The target is a tRNA nuclease CdiA C-terminal domain-containing protein from Streptosporangiaceae.

Target sequence: MGESGLSRVDERARLFSDAERRVAEFLASCGHDVIAAGAEPTAPRGRLGNRPDALVDGVPTDFVVLTAGDTGAAVAMALSRAARHAEQAVIDARGSGLPATAAQEGIRRFQAVPHSRGLRGWRVVGDGYDINAMAVAPQV

Starting minibinder sequence: DPEIQRKGEEVQDALTELSFQLENNEEAFRRIAASSGGDPAEAGRRLAALERRNPERNREAMQEVLDALE

Modelled complex:
Amino acid sequence: MGESGLSRVDERARLFSDAERRVAEFLASCGHDVIAAGAEPTAPRGRLGNRPDALVDGVPTDFVVLTAGDTGAAVAMALSRAARHAEQAVIDARGSGLPATAAQEGIRRFQAVPHSRGLRGWRVVGDGYDINAMAVAPQV
Amino acid sequence: DPEIQRKGEEVQDALTELSFQLENNEEAFRRIAASSGGDPAEAGRRLAALERRNPERNREAMQEVLDALE
């Protein structure tokens, strides 16, 4: 593993999709080490069951990319799913139009769900905001 | 029975996840309806895109419920 941003994304076990790589490259630019986990890119993700998308500094992490029309409920949904399948979630809302207040509301709604205690950390990055509660700080 | 209680909690958690997805869908439709008077053709394109996206996301969320039941 190199210490440069380019060497911080490890796809040797499997290739990320374009959406997943976008998240991985964002995290690498912040100093996190990102290792692709789960199935080979030619297998549908759903056929592999509950595998996380990546290890981010060793933490099993789901990656979610929001699109136009998604609301704070999509954030709550993504966090609720990650609490069942991973230990952390990174939600990329850049380009979706989701405002920070809606993202914060989605997080609050998720935190009111009993199984939310199973999730160690989360991050929601959007246009002009980065709500960061990840489980581990980036390595230098 | 602790095992039965655990499975019930897993099902409840999956249904909660599904409920958030359904709310997201409904709000997206509401926003399109609210803006449709300004540009009906664009509203139509956005609606068609949601109709394609939402069934896929609903199936995924429903599959999580089914998986919790086994």
């Amino acid at each position: 593993m190199g210490e440069s941003g380019l060497s911080r994304v490890d796809e040797r076990a499997r290739l990320f999709s374009d959406a997943e790589r976008r998240v991985a490259e964002f995290l690498a630019s912040c100093g996190h080490d990102v290792i692709a986990a789960g199935a080979e890119p030619t297998a549908p993700r759903g056929r592999l069951g509950n595998r996380p998308d990546a290890l981010v500094d060793g933490v099993p992490t789901d990656f979610v990319v929001l699109t136009a029309g998604d609301t704070g409920a999509a954030v709550a949904m993504a966090l609720s799913r990650a609490a069942r399948h991973a230990e952390q979630a990174v939600i990329d809302a850049r380009g979706s139009g989701l405002p920070a207040t809606a993202a914060q509301e989605g997080i609050r709604r998720f935190q009111a769900v009993p199984h939310s205690r199973g999730l160690r950390g989360w991050r929601v990055v959007g246009d002009g905001y980065d709500i960061n509660a990840m489980a581990v700080a980036p390595q230098v | 029975d602790p095992e039965i209680q655990r499975k019930g909690e897993e099902v409840q958690d999956a249904l909660t996840e599904l409920s958030f997805q359904l709310e997201n869908n409904e709000e997206a439709f509401r926003r399109i309806a609210a803006s449709s008077g300004g540009d009906p053709a664009e509203a139509g394109r956005r609606l068609a895109a949601l109709e394609r996206r939402n069934p896929e996301r609903n199936r995924e969320a429903m599959q999580e419920v089914l998986d919790a039941l086994e």

All structures and binding outcomes described here are computed predictions, not experimental measurements.

## Round 1: F20E/R57H/A68L

In the starting design, F20 on helix 1 rests against target A76, M77, R109 and V113. On helix 2, R57 forms a salt bridge with target D70, and A68 grazes target R84. The F20E/R57H/A68L mutant looks like a large step backward, with no reliable binding mode predicted. A carboxylate in a largely nonpolar site and a weakened ion pair are both plausible causes.

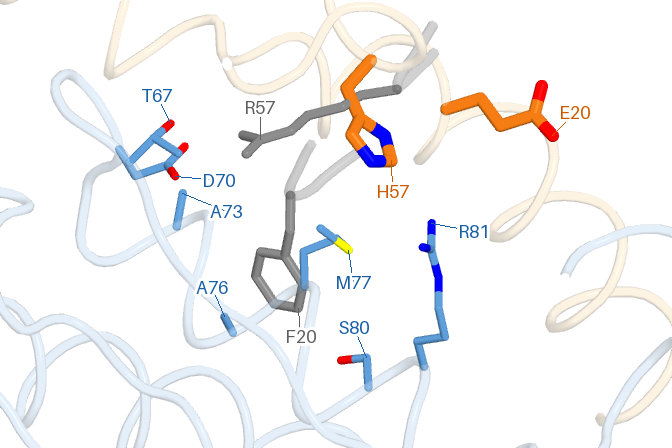
F20E and R57H, laid onto the earlier design's pose near target D70, A76 and M77, with old side chains gray, new ones orange and target residues blue. Each close-up shows one of several predicted models, with close polar atoms joined by dashes; the discussion ignores those that don't recur across predictions.

## Round 2: F20W/E23L

F20W enlarges the ring beside target M77, while E23L replaces a helix 1 glutamate that touches target A73 and pairs with target R109. Grafting both onto the running best loosens its predicted grip, and its placement becomes uncertain. The indole may fit poorly, or the salt bridge may be missed.

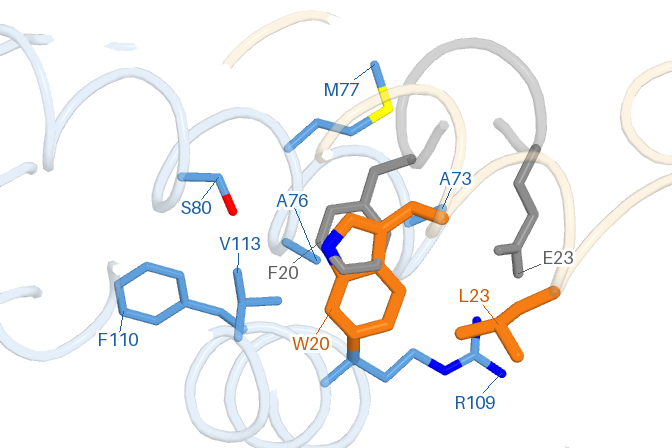
F20W and E23L near target A73, M77, R109 and V113.

## Round 3: D13H/A28S

On helix 1, D13 lies against target H115 and hydrogen-bonds to it, while A28 only brushes target G69. The binder bearing D13H/A28S is predicted to stick about as well as the running best, so the pair is not kept.

H13 retains the H115 contacts, reaches target A83 and R84, and hydrogen-bonds to the backbone of target S80. S28 bonds to the backbone of target G69. Losses elsewhere may offset these gains: binder E17 gives up its salt bridge to target R81, and binder E64 its hydrogen bond to target H85.

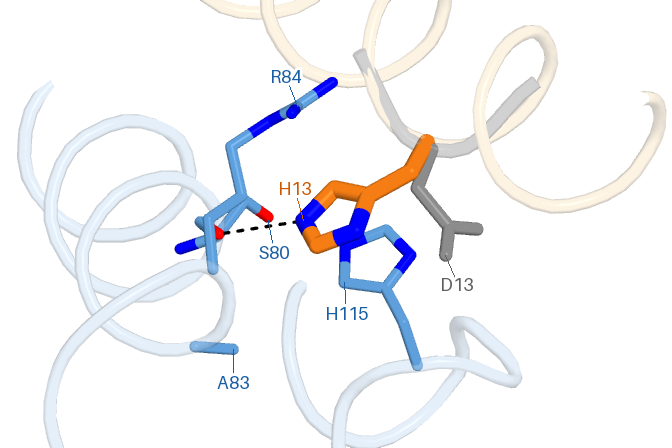
D13H with target S80, A83, R84 and H115.

## Round 4: Q63L

Q63, on helix 2, has no lasting contact with the target. In the prediction, the Q63L mutant looks like a step backward and has no well-defined bound position. The contacts do not explain why.

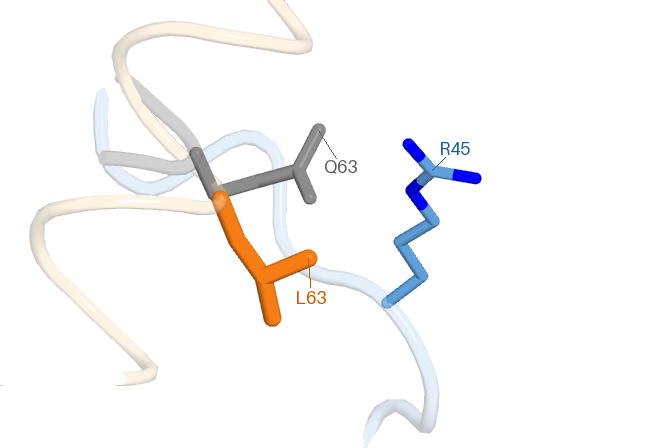
Q63L near target R45.

## Round 5: R31M/R57K

Binder R31 skims target D70 and T71 from helix 1, and binder R57 pairs with that same aspartate. Grafting R31M/R57K onto the running best weakens its modelled hold, leaving no dependable pose. Lysine keeps the charge but may not reproduce the geometry of a guanidinium group, and methionine removes a positive charge near the acid. Either could be responsible.

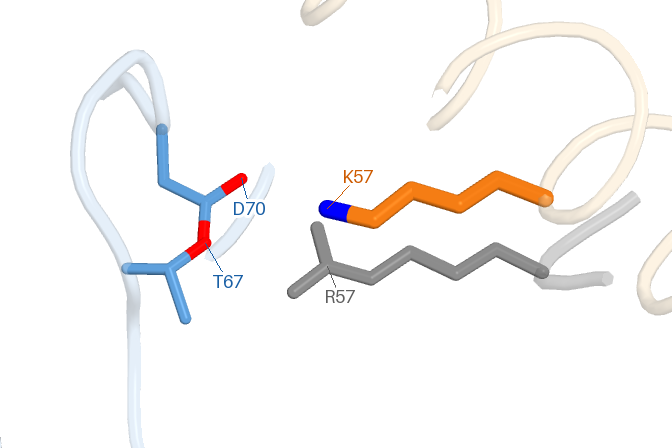
R57K with target T67 and D70.

## Round 6: E10N/N24R

On helix 1, E10 makes marginal contact with target R84. N24 hydrogen-bonds to target D70 and T71, including the T71 backbone, and nestles against target A73 and A74. The binder bearing E10N/N24R is expected to stick far worse than the running best, and cannot be placed reliably. A long arginine probably cannot rebuild the close network of a short amide, although E10N may contribute.

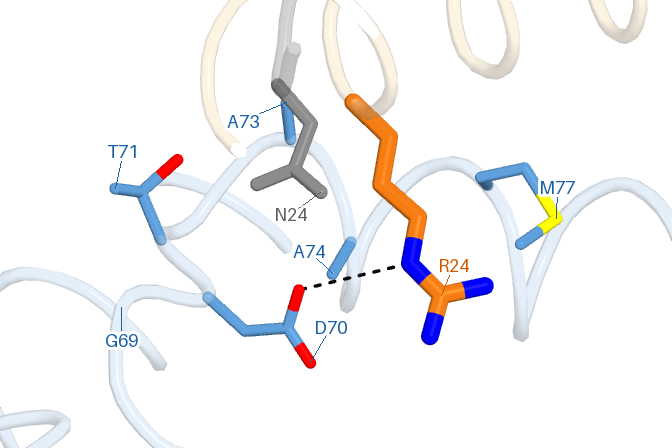
N24R among target D70, T71, A73 and A74.

## Round 7: E17I/E42D/Q63L

E17, on helix 1, touches target M77 and forms salt bridges with target R81 and R84. E42 and Q63, on helix 2, make no persistent contact. The E17I/E42D/Q63L mutant looks like an improvement in predicted binding and becomes the running best.

I17 fits against target M77, S80, R81 and R84, L63 meets target L48, and binder D67 gains a salt bridge to target R84. D42 stays out of contact. Isoleucine plausibly suits a surface made of methionine and the aliphatic stems of arginines. Q63L alone is unfavorable in round 4, which points toward E17I, though no variant isolates it.

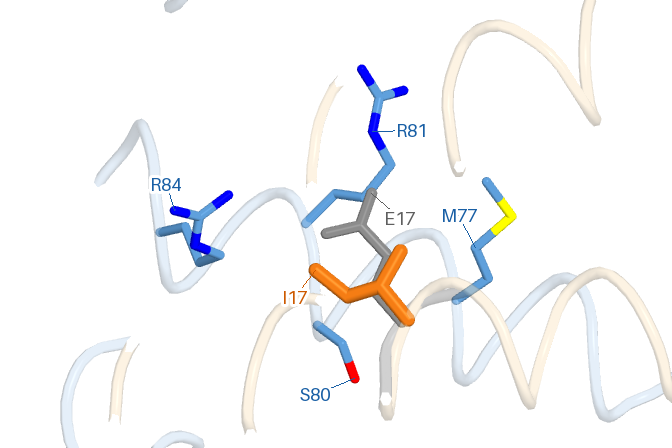
E17I with target M77, S80, R81 and R84.

## Round 8: Q21V/E64Q

Q21, on helix 1, leans on target M77. E64, on helix 2, touches target L48, pairs with target R81 and R84, and hydrogen-bonds to target H85. Adding Q21V/E64Q to the running best greatly loosens its computed grip, and no clear binding mode remains. Neutralizing an acid between two arginines is a likely cost, but valine is also shorter than glutamine and less suited to a helix.

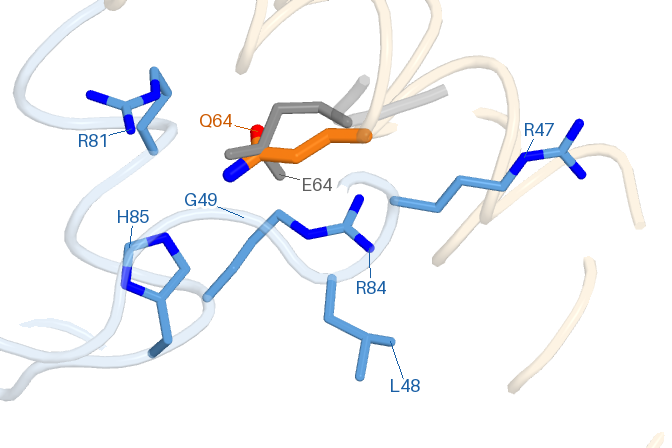
E64Q near target L48, R81, R84 and H85.

## Round 9: D13E/F20I/E60F

Binder D13 bonds to target H115, and binder F20 covers target A76, M77, S80, R109 and V113. E60, on helix 2, forms an ion pair with target R81. The binder bearing D13E/F20I/E60F is predicted to hold far less well than the running best, with no trustworthy pose. Losing the flat ring or the ion pair could account for this, as could lengthening the acid at position 13.

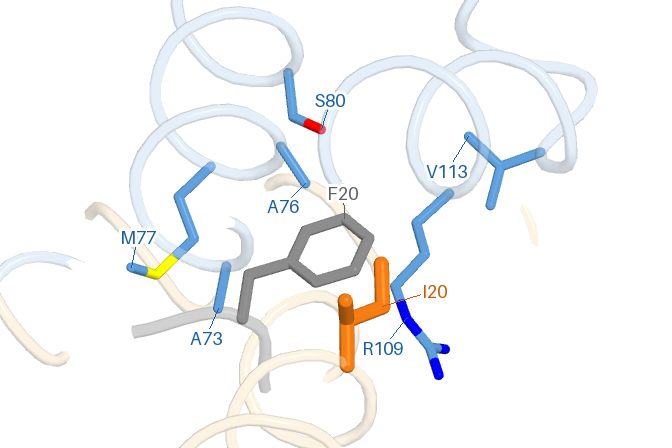
F20I with target A76, M77, S80, R109 and V113.

## Round 10: R31F

In the running best, binder R31 only grazes target T71. Honestly, the R31F mutant looks like a large step backward, with no settled complex predicted. So slight a contact does not explain the loss. The arginine's charge or its compatibility with water may matter, which would also fit the result with methionine in round 5.

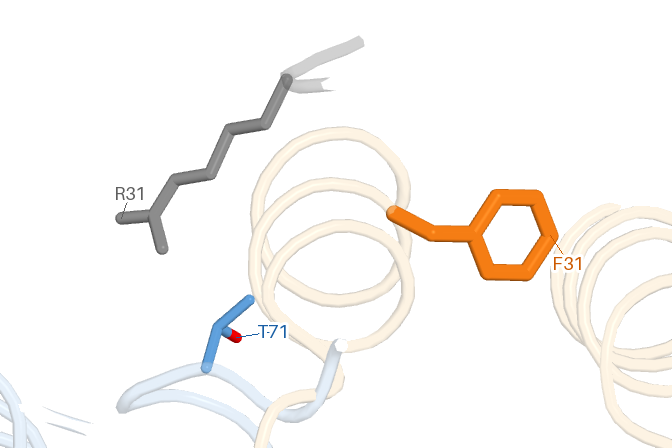
R31F, laid onto the earlier design's pose, near target T71.

## Round 11: A14R/L66K/D67Y

A14, on helix 1, lightly touches target R84. On helix 2, L66 brushes target R47, while D67 contacts target L48 and pairs with target R84. Grafting A14R/L66K/D67Y onto the running best sharply weakens its predicted grip and leaves its position unresolved. Together the mutations add two positive charges and remove a negative one near target arginines, so repulsion is a reasonable inference.

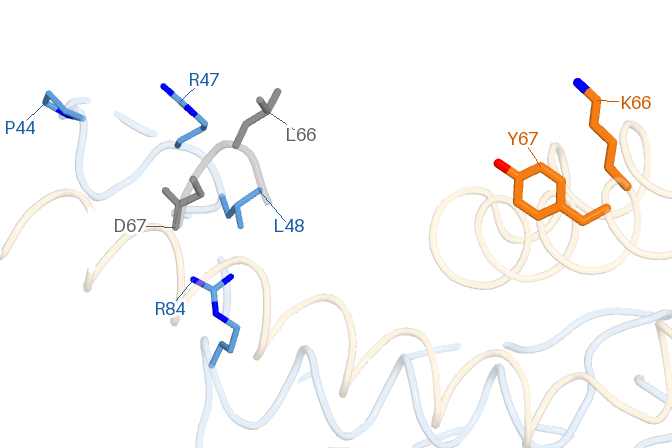
D67Y and L66K, laid onto the earlier design's pose, near target P44, R47, L48 and R84.

## Round 12: D13H/A28S

The pair from round 3 returns, now in a binder carrying E17I/E42D/Q63L. D13 still bonds to target H115, and A28 skims target G69 and T71. The binder bearing D13H/A28S is predicted to stick better than the running best and takes its place.

H13 hydrogen-bonds to the backbone of target S80 and lies against target A83, R84 and H115. S28 touches target G69 and bonds to its backbone, while binder F20 loses contact with target V113. The new contacts resemble those of round 3, so context probably makes the difference: position 17 now has no salt bridge to lose, and binder E64 keeps its bond to target H85.

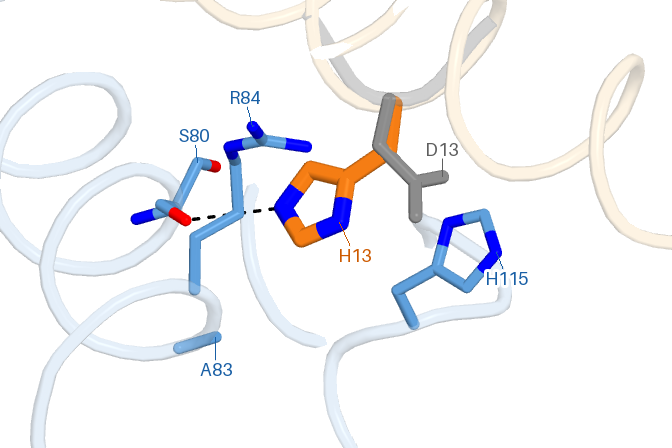
D13H beside target S80, A83, R84 and H115.

## Round 13: I17A/S28A

Binder I17 sits against target M77, S80, R81 and R84, and binder S28 bonds to the backbone of target G69. The I17A/S28A mutant looks like a major setback for predicted binding. Both alanines make only glancing contacts, and the return of binder F20 to target V113 does not compensate. Nonpolar bulk at position 17, the hydroxyl at position 28, or both appear to matter.

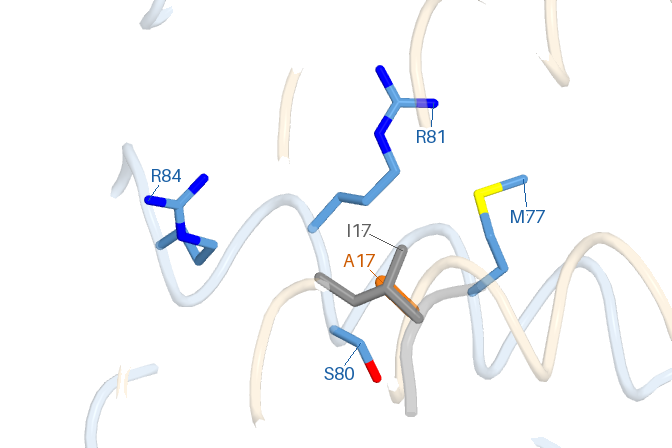
I17A with target M77, S80, R81 and R84.

## Round 14: I32V

I32, on helix 1, has no consistent contact with the target. Grafting I32V onto the running best improves its modelled grip, and the mutation is carried forward. V32 just brushes target G69, too little to explain the gain. The smaller side chain might let the helices settle differently.

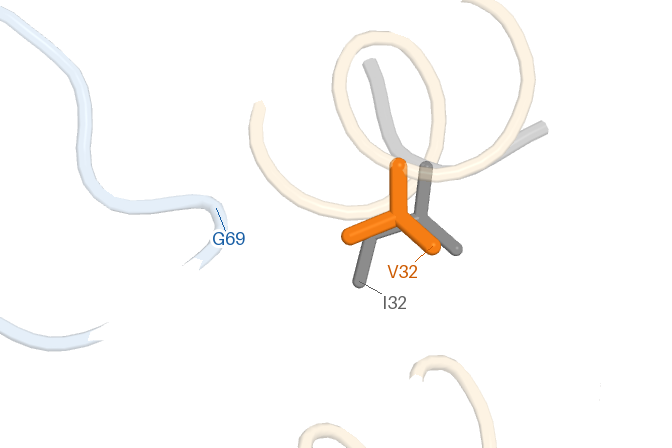
I32V near target G69.

## Round 15: N25Q

N25, also on helix 1, makes no sustained target contact. The binder bearing N25Q is expected to stick about as well as the running best, which stays unchanged. Q25 is likewise unengaged, while binder S28 trades packing against target G69 for a bond to its backbone. Amide length seems to matter little here.

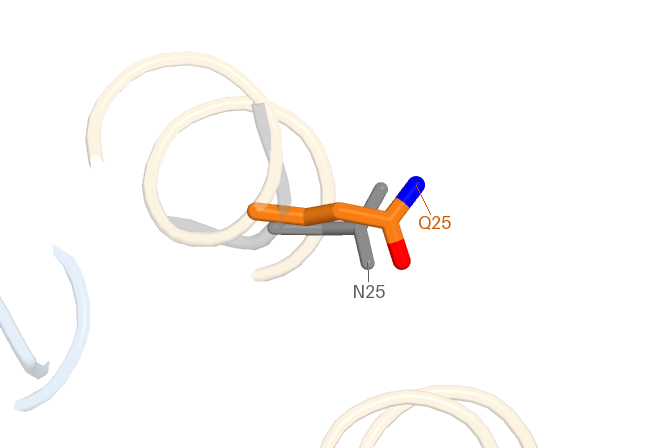
N25Q, with no target residue close enough to be drawn.

## Round 16: E10R/H13E/F20R

Binder E10 now pairs with target R84. H13 engages target S80, A83, R84 and H115, and F20 rests on target A76, M77, S80 and R109. The E10R/H13E/F20R mutant looks far worse in the prediction, which yields no convincing bound arrangement. Two rings are lost, and both new arginines would face target arginines, so packing and electrostatics probably suffer together.

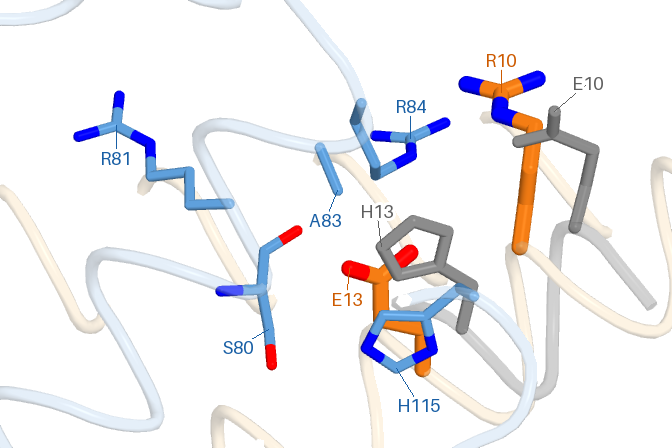
H13E and E10R, laid onto the earlier design's pose, near target S80, A83, R84 and H115.

## Round 17: H13D/E27Q/E64L

Binder H13 spans target S80, A83, R84 and H115, while E27, further along helix 1, grazes target T71. Binder E64 holds target R81, R84 and H85. Grafting H13D/E27Q/E64L onto the running best greatly loosens its predicted grip.

D13 reaches only target H115, Q27 remains marginal, and L64 merely skims target G49, R81 and R84. Binder D67 also loses its salt bridge to target R84, and binder R53 its bond to the backbone of target A68. As in round 8, removing the acid at position 64 is a likely cause, though losing the histidine may share the blame.

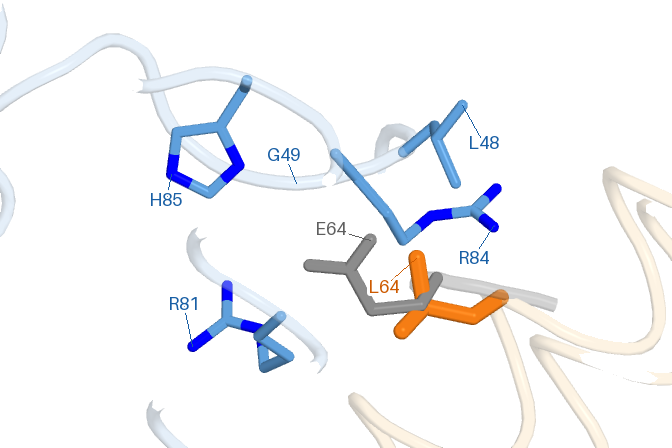
E64L near target G49, R81, R84 and H85.

## Round 18: I17A/N24E/R57L

Binder I17 covers the patch around target M77, N24 hydrogen-bonds to target D70 and T71, and R57 pairs with target D70. The binder bearing I17A/N24E/R57L is computed to stick far worse than the running best, and its pose is uncertain. Placing an acid beside that aspartate while removing one of its positive partners probably compounds the loss of isoleucine packing.

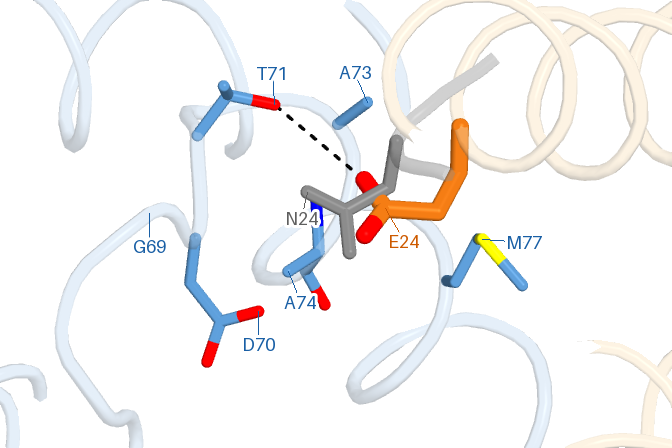
N24E among target D70, T71, A73 and A74.

## What the target wants from a binder

The best design overall comes from round 14 and carries D13H/E17I/A28S/I32V/E42D/Q63L. It is predicted to bind far better than the starting design, with a confidently modelled interface.

Final sequence: DPEIQRKGEEVQHALTILSFQLENNEESFRRVAASSGGDPADAGRRLAALERRNPERNREAMLEVLDALE

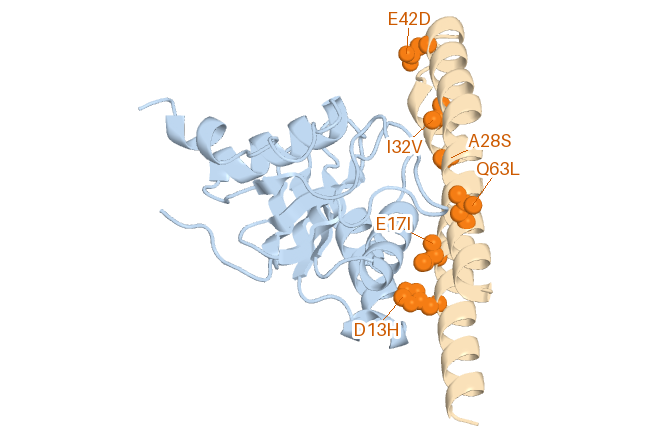
The whole final complex, with the target pale blue, the binder pale orange and side chains that differ from the start as orange spheres.

The predictions favor a nonpolar center on helix 1, with binder I17 and F20 covering the target helix around M77 and S80. Beside them, histidine at position 13 reaches the target backbone and target H115, although its benefit appears only together with S28 and after E17I/E42D/Q63L.

On one flank, the target loop from T67 to T71 is matched by short hydrogen-bonding side chains, binder N24 and S28, and by binder R53 and R57 around target D70. Nearby, the predictions prefer arginine to phenylalanine at binder position 31 and valine to isoleucine at 32, for reasons the contacts leave open. On the other flank, target R47, R81 and R84 are met by acids: binder E64, supported by E10, E60, D67 and E70.

The predictions disfavor variants that replace F20, shrink I17 to alanine, put a charged residue at position 24, neutralize E64 or add positive charge opposite the target's arginines. Because these changes occur alongside other mutations, the overall pattern is better supported than any single assignment: a nonpolar center, with hydrogen bonds and complementary charges on either side.